# A minibinder for the DUF1722 domain-containing protein from Planococcaceae

Target sequence: MDKKRKEKERLWRTSKYEVLAHSESTYRFIQQRVNEASYDEVARWIDEAKRIEPTTGAVTNAYEHMWGYFKKKATTEERRIVFEQLHRFQHGELVEHDLWKTLYELAERYEETYLLQSTLLVPFKR

Starting binder: MTAEEYARREAGLSALIDAAMPFYSALRKRNPEAADQLFAIFQSANIDNYREKFREALRVAREAGVPKKDLDEVIRNFRKAAGDEDLDFLDQ

Computed backbone of the complex, before any changes:
Amino acid sequence: MDKKRKEKERLWRTSKYEVLAHSESTYRFIQQRVNEASYDEVARWIDEAKRIEPTTGAVTNAYEHMWGYFKKKATTEERRIVFEQLHRFQHGELVEHDLWKTLYELAERYEETYLLQSTLLVPFKR
Amino acid sequence: MTAEEYARREAGLSALIDAAMPFYSALRKRNPEAADQLFAIFQSANIDNYREKFREALRVAREAGVPKKDLDEVIRNFRKAAGDEDLDFLDQ
């Protein structure tokens, strides 16, 4: 298999939720083109996306998307906590770092390997 | 209450809280006060009253101007998990 193609696929897979938290339109742009694009093009698009200032809406969208991995596993109390954290974030009582920390803890608890590799969650590893 | 009935109610409550987040997020863009009312309603729900709380939340959202198609989507998603005939009244 092409080593560069596998590296590109891993790059996008691990970066996509960080891109989504910065810009949904950029996320869609890359997702539609990643198969045909070079590694260097994808890396550039990801870097450009990360320079866009995250909005409350973009962060909320990424948070809800990643929460979707836990819907069939989570307890009712975990669902309440996740919802309360979104509420507090929307009211300026939390920052996005707090949301990612909660998702990391859930991903570790439920052994969600796909999410644990996300660039948003990797910084919380031990 | 039987273990089976408890499990059904717990699944319904879990489905309600799960459906509530995107509903809250969408409503907050239009009407932050109504969204805060929704949050309070959903967080007060339990296995004995979650259906009543859902009806209350739909009323608040309807009065806040949420389009019928968006309310129907929320109802559809919740019914899929709970199968509650008491909610059929709100579809009409």

Every structure and change in binding described here was predicted, not measured.

## Around target Thr76, Arg80 and Phe83

Once Ser14Ala/Gln43Gly was in the binder, predicted affinity was far lower than for the starting design, our template. Ser14 had hydrogen-bonded to target Thr76, and Gln43 to target Arg80. The variant could not be placed reliably, but alanine lacks a hydroxyl and glycine tends to loosen helices, so either mutation could have hurt.

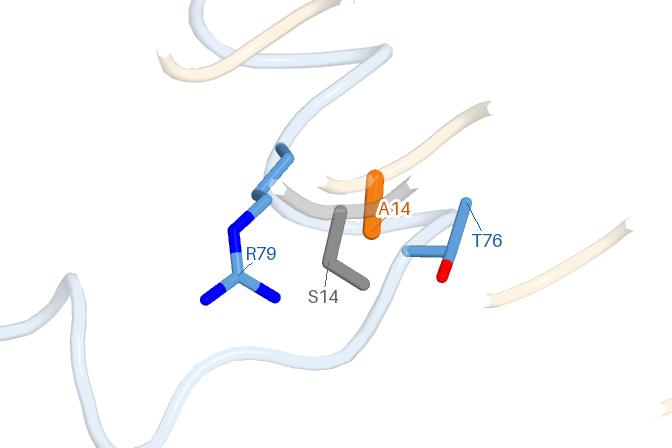
Ser14Ala beside target Thr76 and Arg79, with the old side chain gray, the new one orange and target residues blue. Dashes in these pictures mark polar contacts in a single prediction; the description keeps to bonds found in a majority of the models.

Set against the template, Leu13Ile/Phe42Tyr was inferior in predicted binding. Both positions kept their target partners, Thr76 and Phe83 respectively, and Tyr42 added a backbone hydrogen bond to target Arg80. The cost perhaps lay elsewhere: binder Met21 left target Leu86, and binder Gln43 lost its bond to the Arg80 backbone.

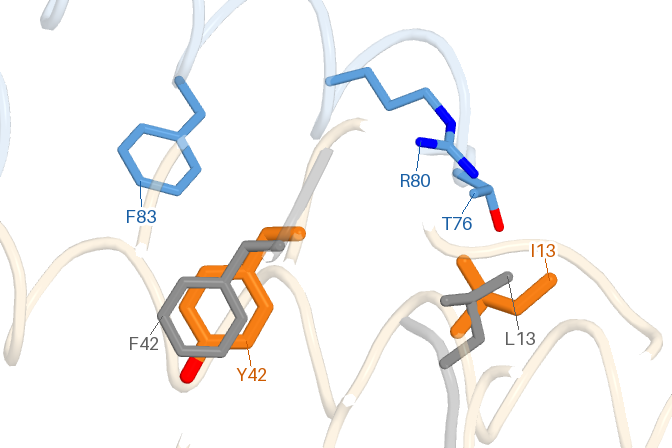
Leu13Ile/Phe42Tyr with target Thr76, Arg80 and Phe83.

Modelled with the target, Phe39Ile/Phe42Met seemed a far weaker binder. Both phenylalanines had rested against target Phe83, with Phe39 also reaching target Glu84 and His87. No dependable complex emerged, which suggested that this patch favored flat aromatic faces.

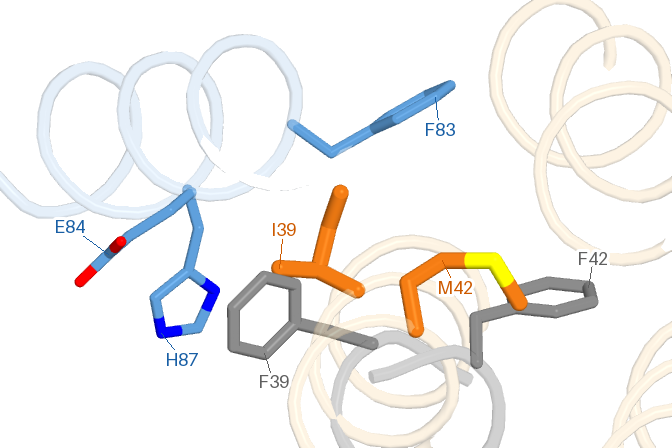
Phe39Ile/Phe42Met with target Phe83, Glu84 and His87.

The predicted effect of Ile17Trp/Phe39Tyr was a large reduction in binding. Both positions kept their contacts, and Trp17 even reached target Phe83. Yet binder Gln43 and Ala45 lost their hydrogen bonds to target Arg80, possibly because the added bulk displaced that arginine.

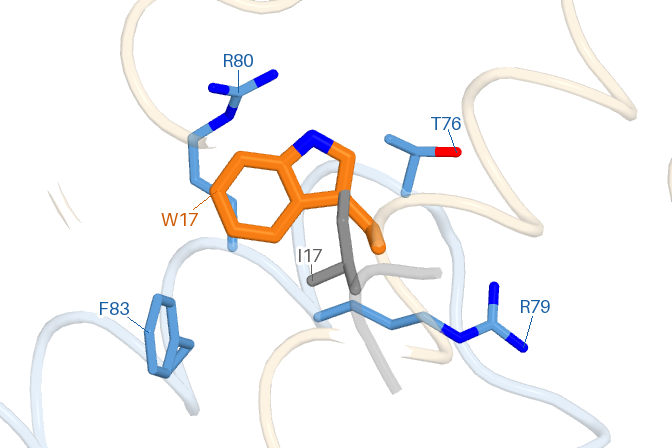
Ile17Trp with target Thr76, Arg79, Arg80 and Phe83.

## Toward target His87, Gln90 and His91

With Glu10Asp/Asp36Glu in place, predicted affinity rose. Asp10 kept the hydrogen bond to target Thr76, while Glu36 bonded to target His87 as well as His91. Glutamate's longer reach was a plausible explanation, although neither mutation was tested alone. This variant became the template.

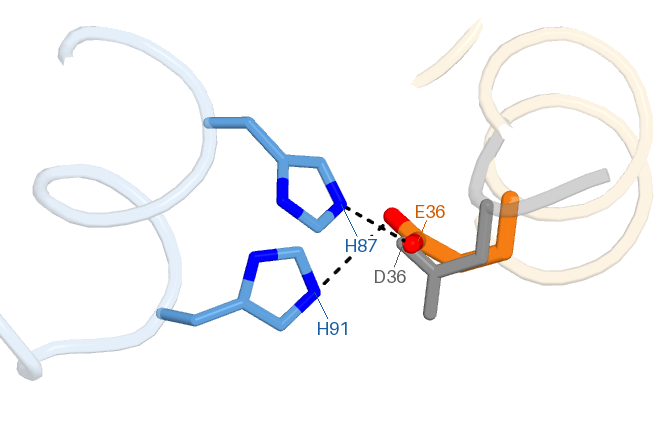
Asp36Glu with target His87 and His91.

Compared with that new template, Arg28Asp/Gln43Leu was predicted to bind far worse, and it found no convincing position on the target. Arg28 had hydrogen-bonded to the backbone of target Gln90, which a short carboxylate could hardly imitate. Gln43 by now only grazed target Arg80 and Glu84, but its loss could also have mattered.

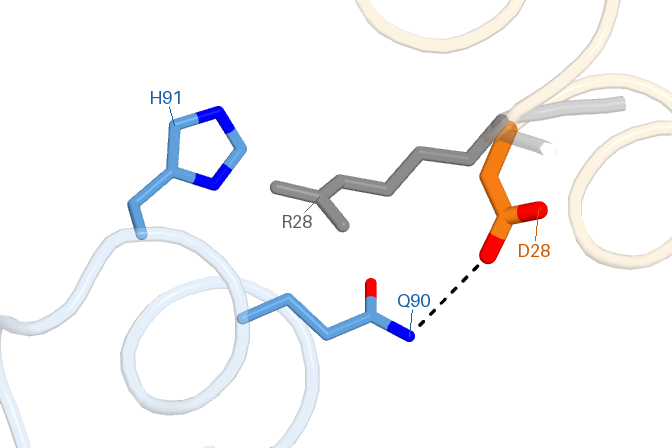
Arg28Asp with target Gln90 and His91.

In the modelled complex, Asp10Gln/Tyr24Val seemed about as good a binder as the template, which stayed. Gln10 still bonded to target Thr76, while the smaller Val24 kept target Phe83 but lost His87. Binder Ile17 and Gln43 met Phe83 as binder Phe42 left it, perhaps balancing the change.

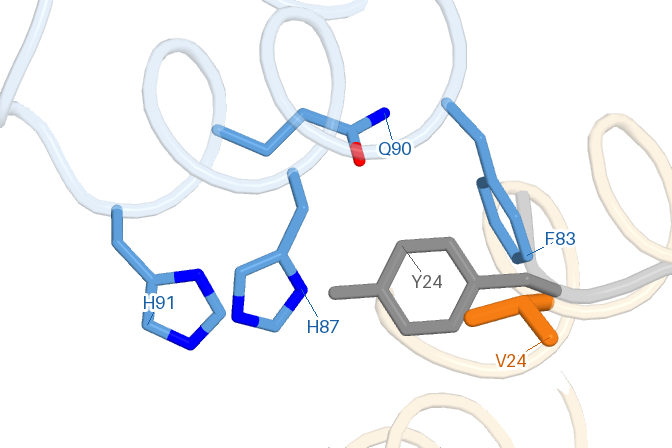
Tyr24Val with target Phe83, His87, Gln90 and His91.

## Along the binder's first helix

The effect of Ile17Arg/Ser25Ala on computed binding was a steep drop, with no trustworthy structure to inspect. Ile17 had lain against target Arg79 and Arg80, where another positive charge would probably be repelled. Alanine also removed the hydroxyl that had linked Ser25 to target Glu64.

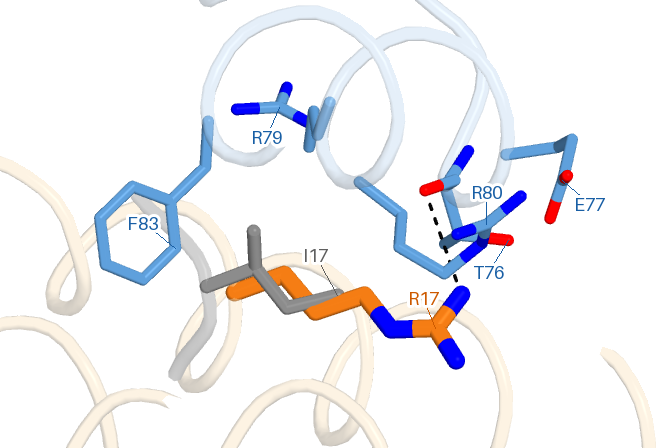
Ile17Arg with target Thr76, Glu77, Arg79, Arg80 and Phe83.

Once Tyr24Lys/Gln43Val was introduced, expected affinity fell sharply and the binder's placement became uncertain. Lysine put a flexible, charged chain where a ring had met target Phe83 and His87. Valine, a poor helix former, may also have unsettled the binder's second helix.

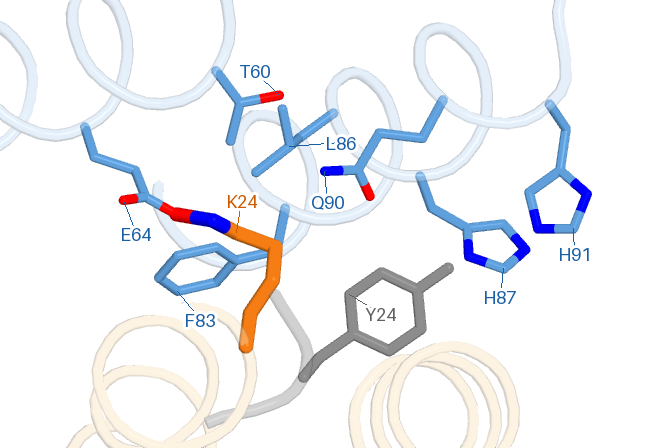
Tyr24Lys with target residues including Phe83, Leu86, His87 and Gln90.

Against the template, Ser14Asp/Ala20Gly was essentially indistinguishable in predicted binding and was not kept. Ser14 had hydrogen-bonded to target Arg79; Asp14 made a salt bridge there and bonded to target Thr76. Gly20, however, gave up most of alanine's contact with target Phe83, so a gain and a loss may have cancelled.

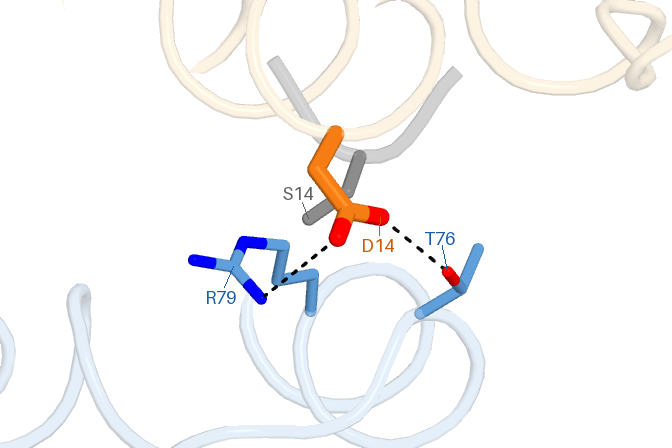
Ser14Asp with target Thr76 and Arg79.

Modelled on the target, Asp10Ser/Ser25Thr appeared to bind more weakly. Thr25 preserved the hydrogen bond to target Glu64 and added contact with target Thr60. Ser10 lost the bond to target Thr76 that glutamate, aspartate and glutamine had all made, so serine may simply have been too short.

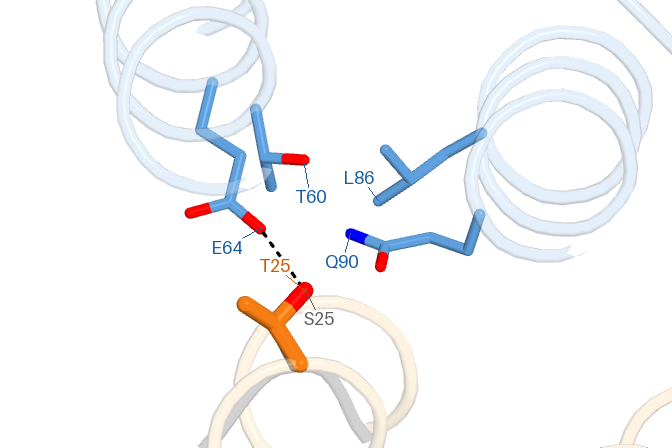
Ser25Thr with target Thr60, Glu64, Leu86 and Gln90.

## The aromatic patch at target Phe83 and His87

The predicted consequence of Phe39Met/Gln43Asn was a large loss of binding, and no reliable arrangement emerged. Methionine was hydrophobic but lacked the ring that had covered target Phe83 and His87. Asparagine, less suited to helices than glutamine, may have contributed too.

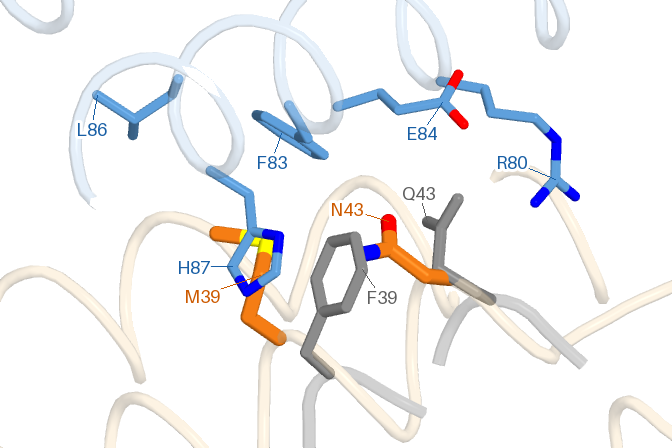
Phe39Met/Gln43Asn with target Arg80, Phe83, Glu84, Leu86 and His87.

With Ser14Asp/Phe39Trp in the sequence, computed affinity was far lower. The contacts did not explain this: Asp14 again paired with target Arg79, and Trp39 kept target Phe83 and His87 while adding Glu84. Since Ser14Asp had been tolerated alongside Ala20Gly, tryptophan was the likelier cause.

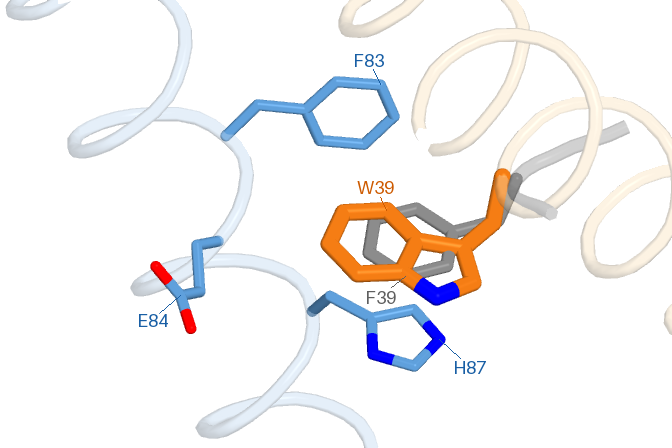
Phe39Trp with target Phe83, Glu84 and His87.

Set beside the template, Tyr24Phe/Gln43Glu was far inferior in predicted binding. Glu43 made a backbone hydrogen bond to target Arg80, but Phe24 lost tyrosine's hold on target Phe83 and His87, and binder Arg28 lost its bond to the backbone of target Gln90. Keeping a ring at position 24 was apparently not enough in this pairing.

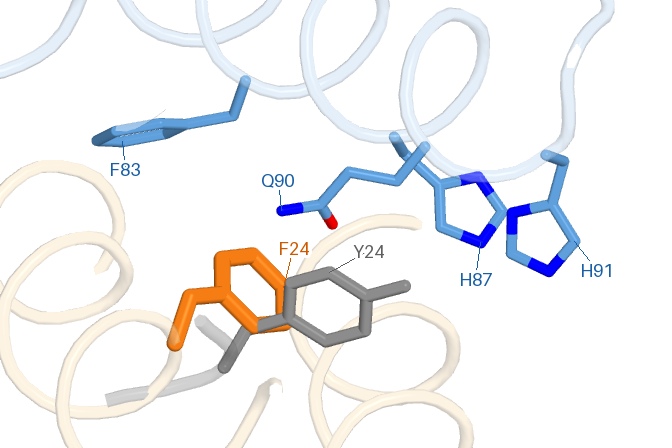
Tyr24Phe with target Phe83, His87, Gln90 and His91.

## From target Glu64 to Arg79

In complex with the target, Pro22Asp/Asn77Lys was modelled as a stronger binder, and it became the template. Pro22 had only brushed target Glu64, whereas Asp22 formed a salt bridge with target Lys71; removing proline may also have steadied the first helix. Binder Arg28 moved from target Gln90 to touch Thr60 and pair with Glu64. Lys77, on the binder's fourth helix, made no lasting target contact, though an indirect contribution remained possible.

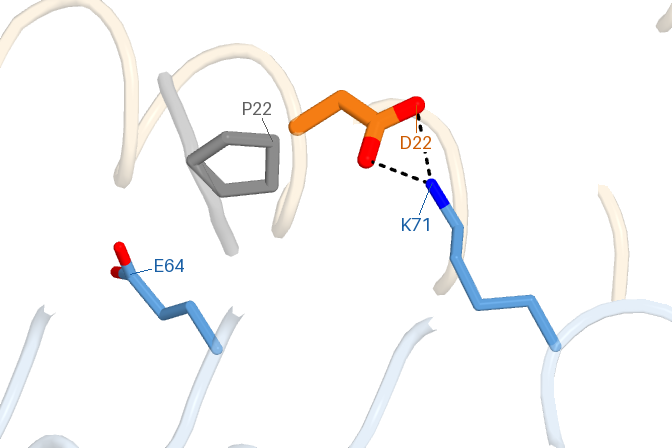
Pro22Asp with target Glu64 and Lys71.

Judged against that template, the effect of Met21Trp/Arg28Ser was a predicted improvement in binding. Trp21 kept methionine's contacts with target Trp67, Val82, Phe83 and Leu86, extended to Tyr63 and Glu64, and hydrogen-bonded to the latter. A broad ring with a donor nitrogen seemed to suit this hydrophobic patch and its acidic edge.

Ser28 gave up arginine's contacts and binder Asp22 lost its salt bridge, while binder Tyr24 gained a hydrogen bond to target Gln90. The two mutations' contributions could not be separated, and both were carried into the template.

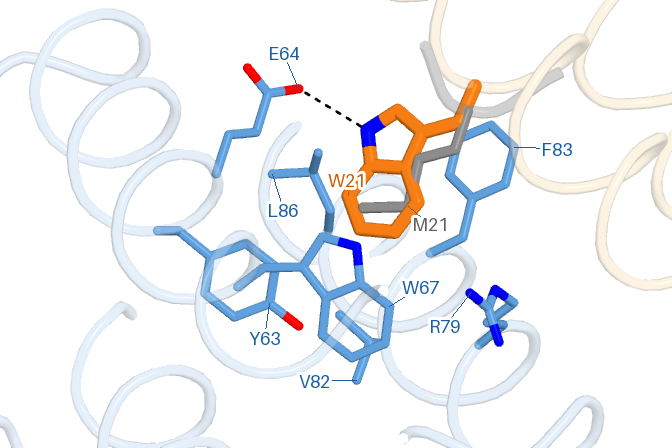
Met21Trp with target residues including Tyr63, Glu64, Trp67, Val82, Phe83 and Leu86.

Once Leu13Glu/Asp18Ser was present, predicted affinity was far lower, and the binder could not be positioned with confidence. Leu13 had leaned on target Thr76, and Asp18 had formed a salt bridge with target Arg79. Adding charge at the nonpolar contact, removing it from the ion pair, or both could have been responsible.

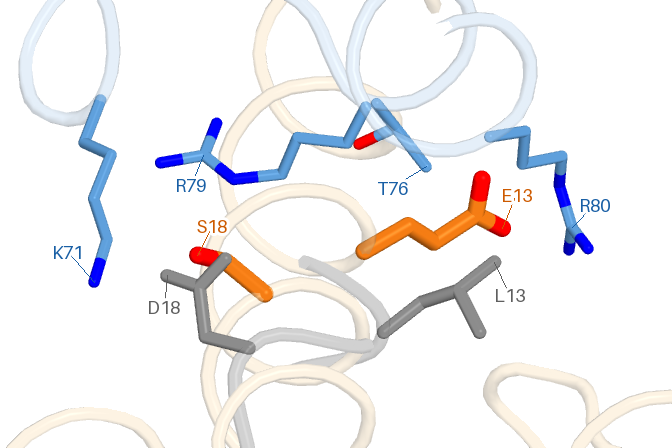
Leu13Glu/Asp18Ser laid onto the template's pose, with target Lys71, Thr76, Arg79 and Arg80.

## What this target wanted from a binder

The best design carried Glu10Asp/Met21Trp/Pro22Asp/Arg28Ser/Asp36Glu/Asn77Lys. It was predicted to bind far better than the starting design, with a confidently modelled interface.

Final binder: MTAEEYARRDAGLSALIDAAWDFYSALSKRNPEAAEQLFAIFQSANIDNYREKFREALRVAREAGVPKKDLDEVIRKFRKAAGDEDLDFLDQ

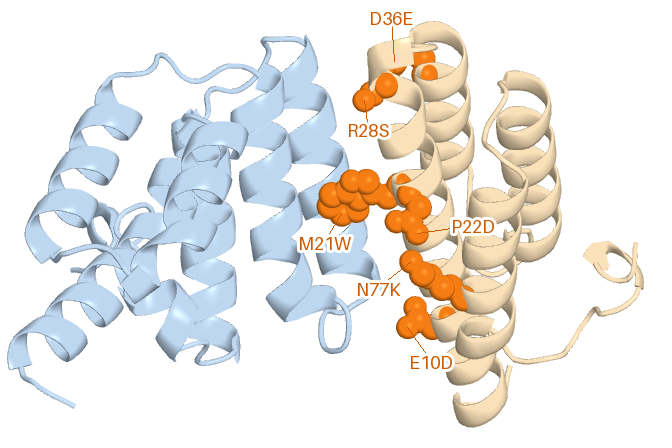
The whole final complex, with the target pale blue, the binder pale orange and side chains that differ from the start as orange spheres.

So what did we learn, remembering that mutations always came in pairs? The predictions favored an aromatic core around target Phe83, built from binder Trp21, Tyr24, Phe39 and Phe42. Beside it, they favored nonpolar binder Leu13 against target Thr76, and binder Ile17 against target Arg79 and Arg80.

Around that core, they favored polar groups with enough reach. Binder Asp10 and Ser14 bonded to target Thr76, binder Asp18 paired with target Arg79, binder Ser25 bonded to target Glu64, and binder Glu36 spanned target His87 and His91. The backbone of binder Ala45 held target Arg80. Aspartate in place of binder Pro22 accompanied a gain, although its salt bridge did not last.

The predictions disfavored variants that replaced binder Phe39, even with another aromatic, put bulk or positive charge at 17, or introduced charge at 13 or 24. Every variant that changed binder Gln43 also fared far worse, even when that residue scarcely met the target, so light contact was no assurance that a position was free to change.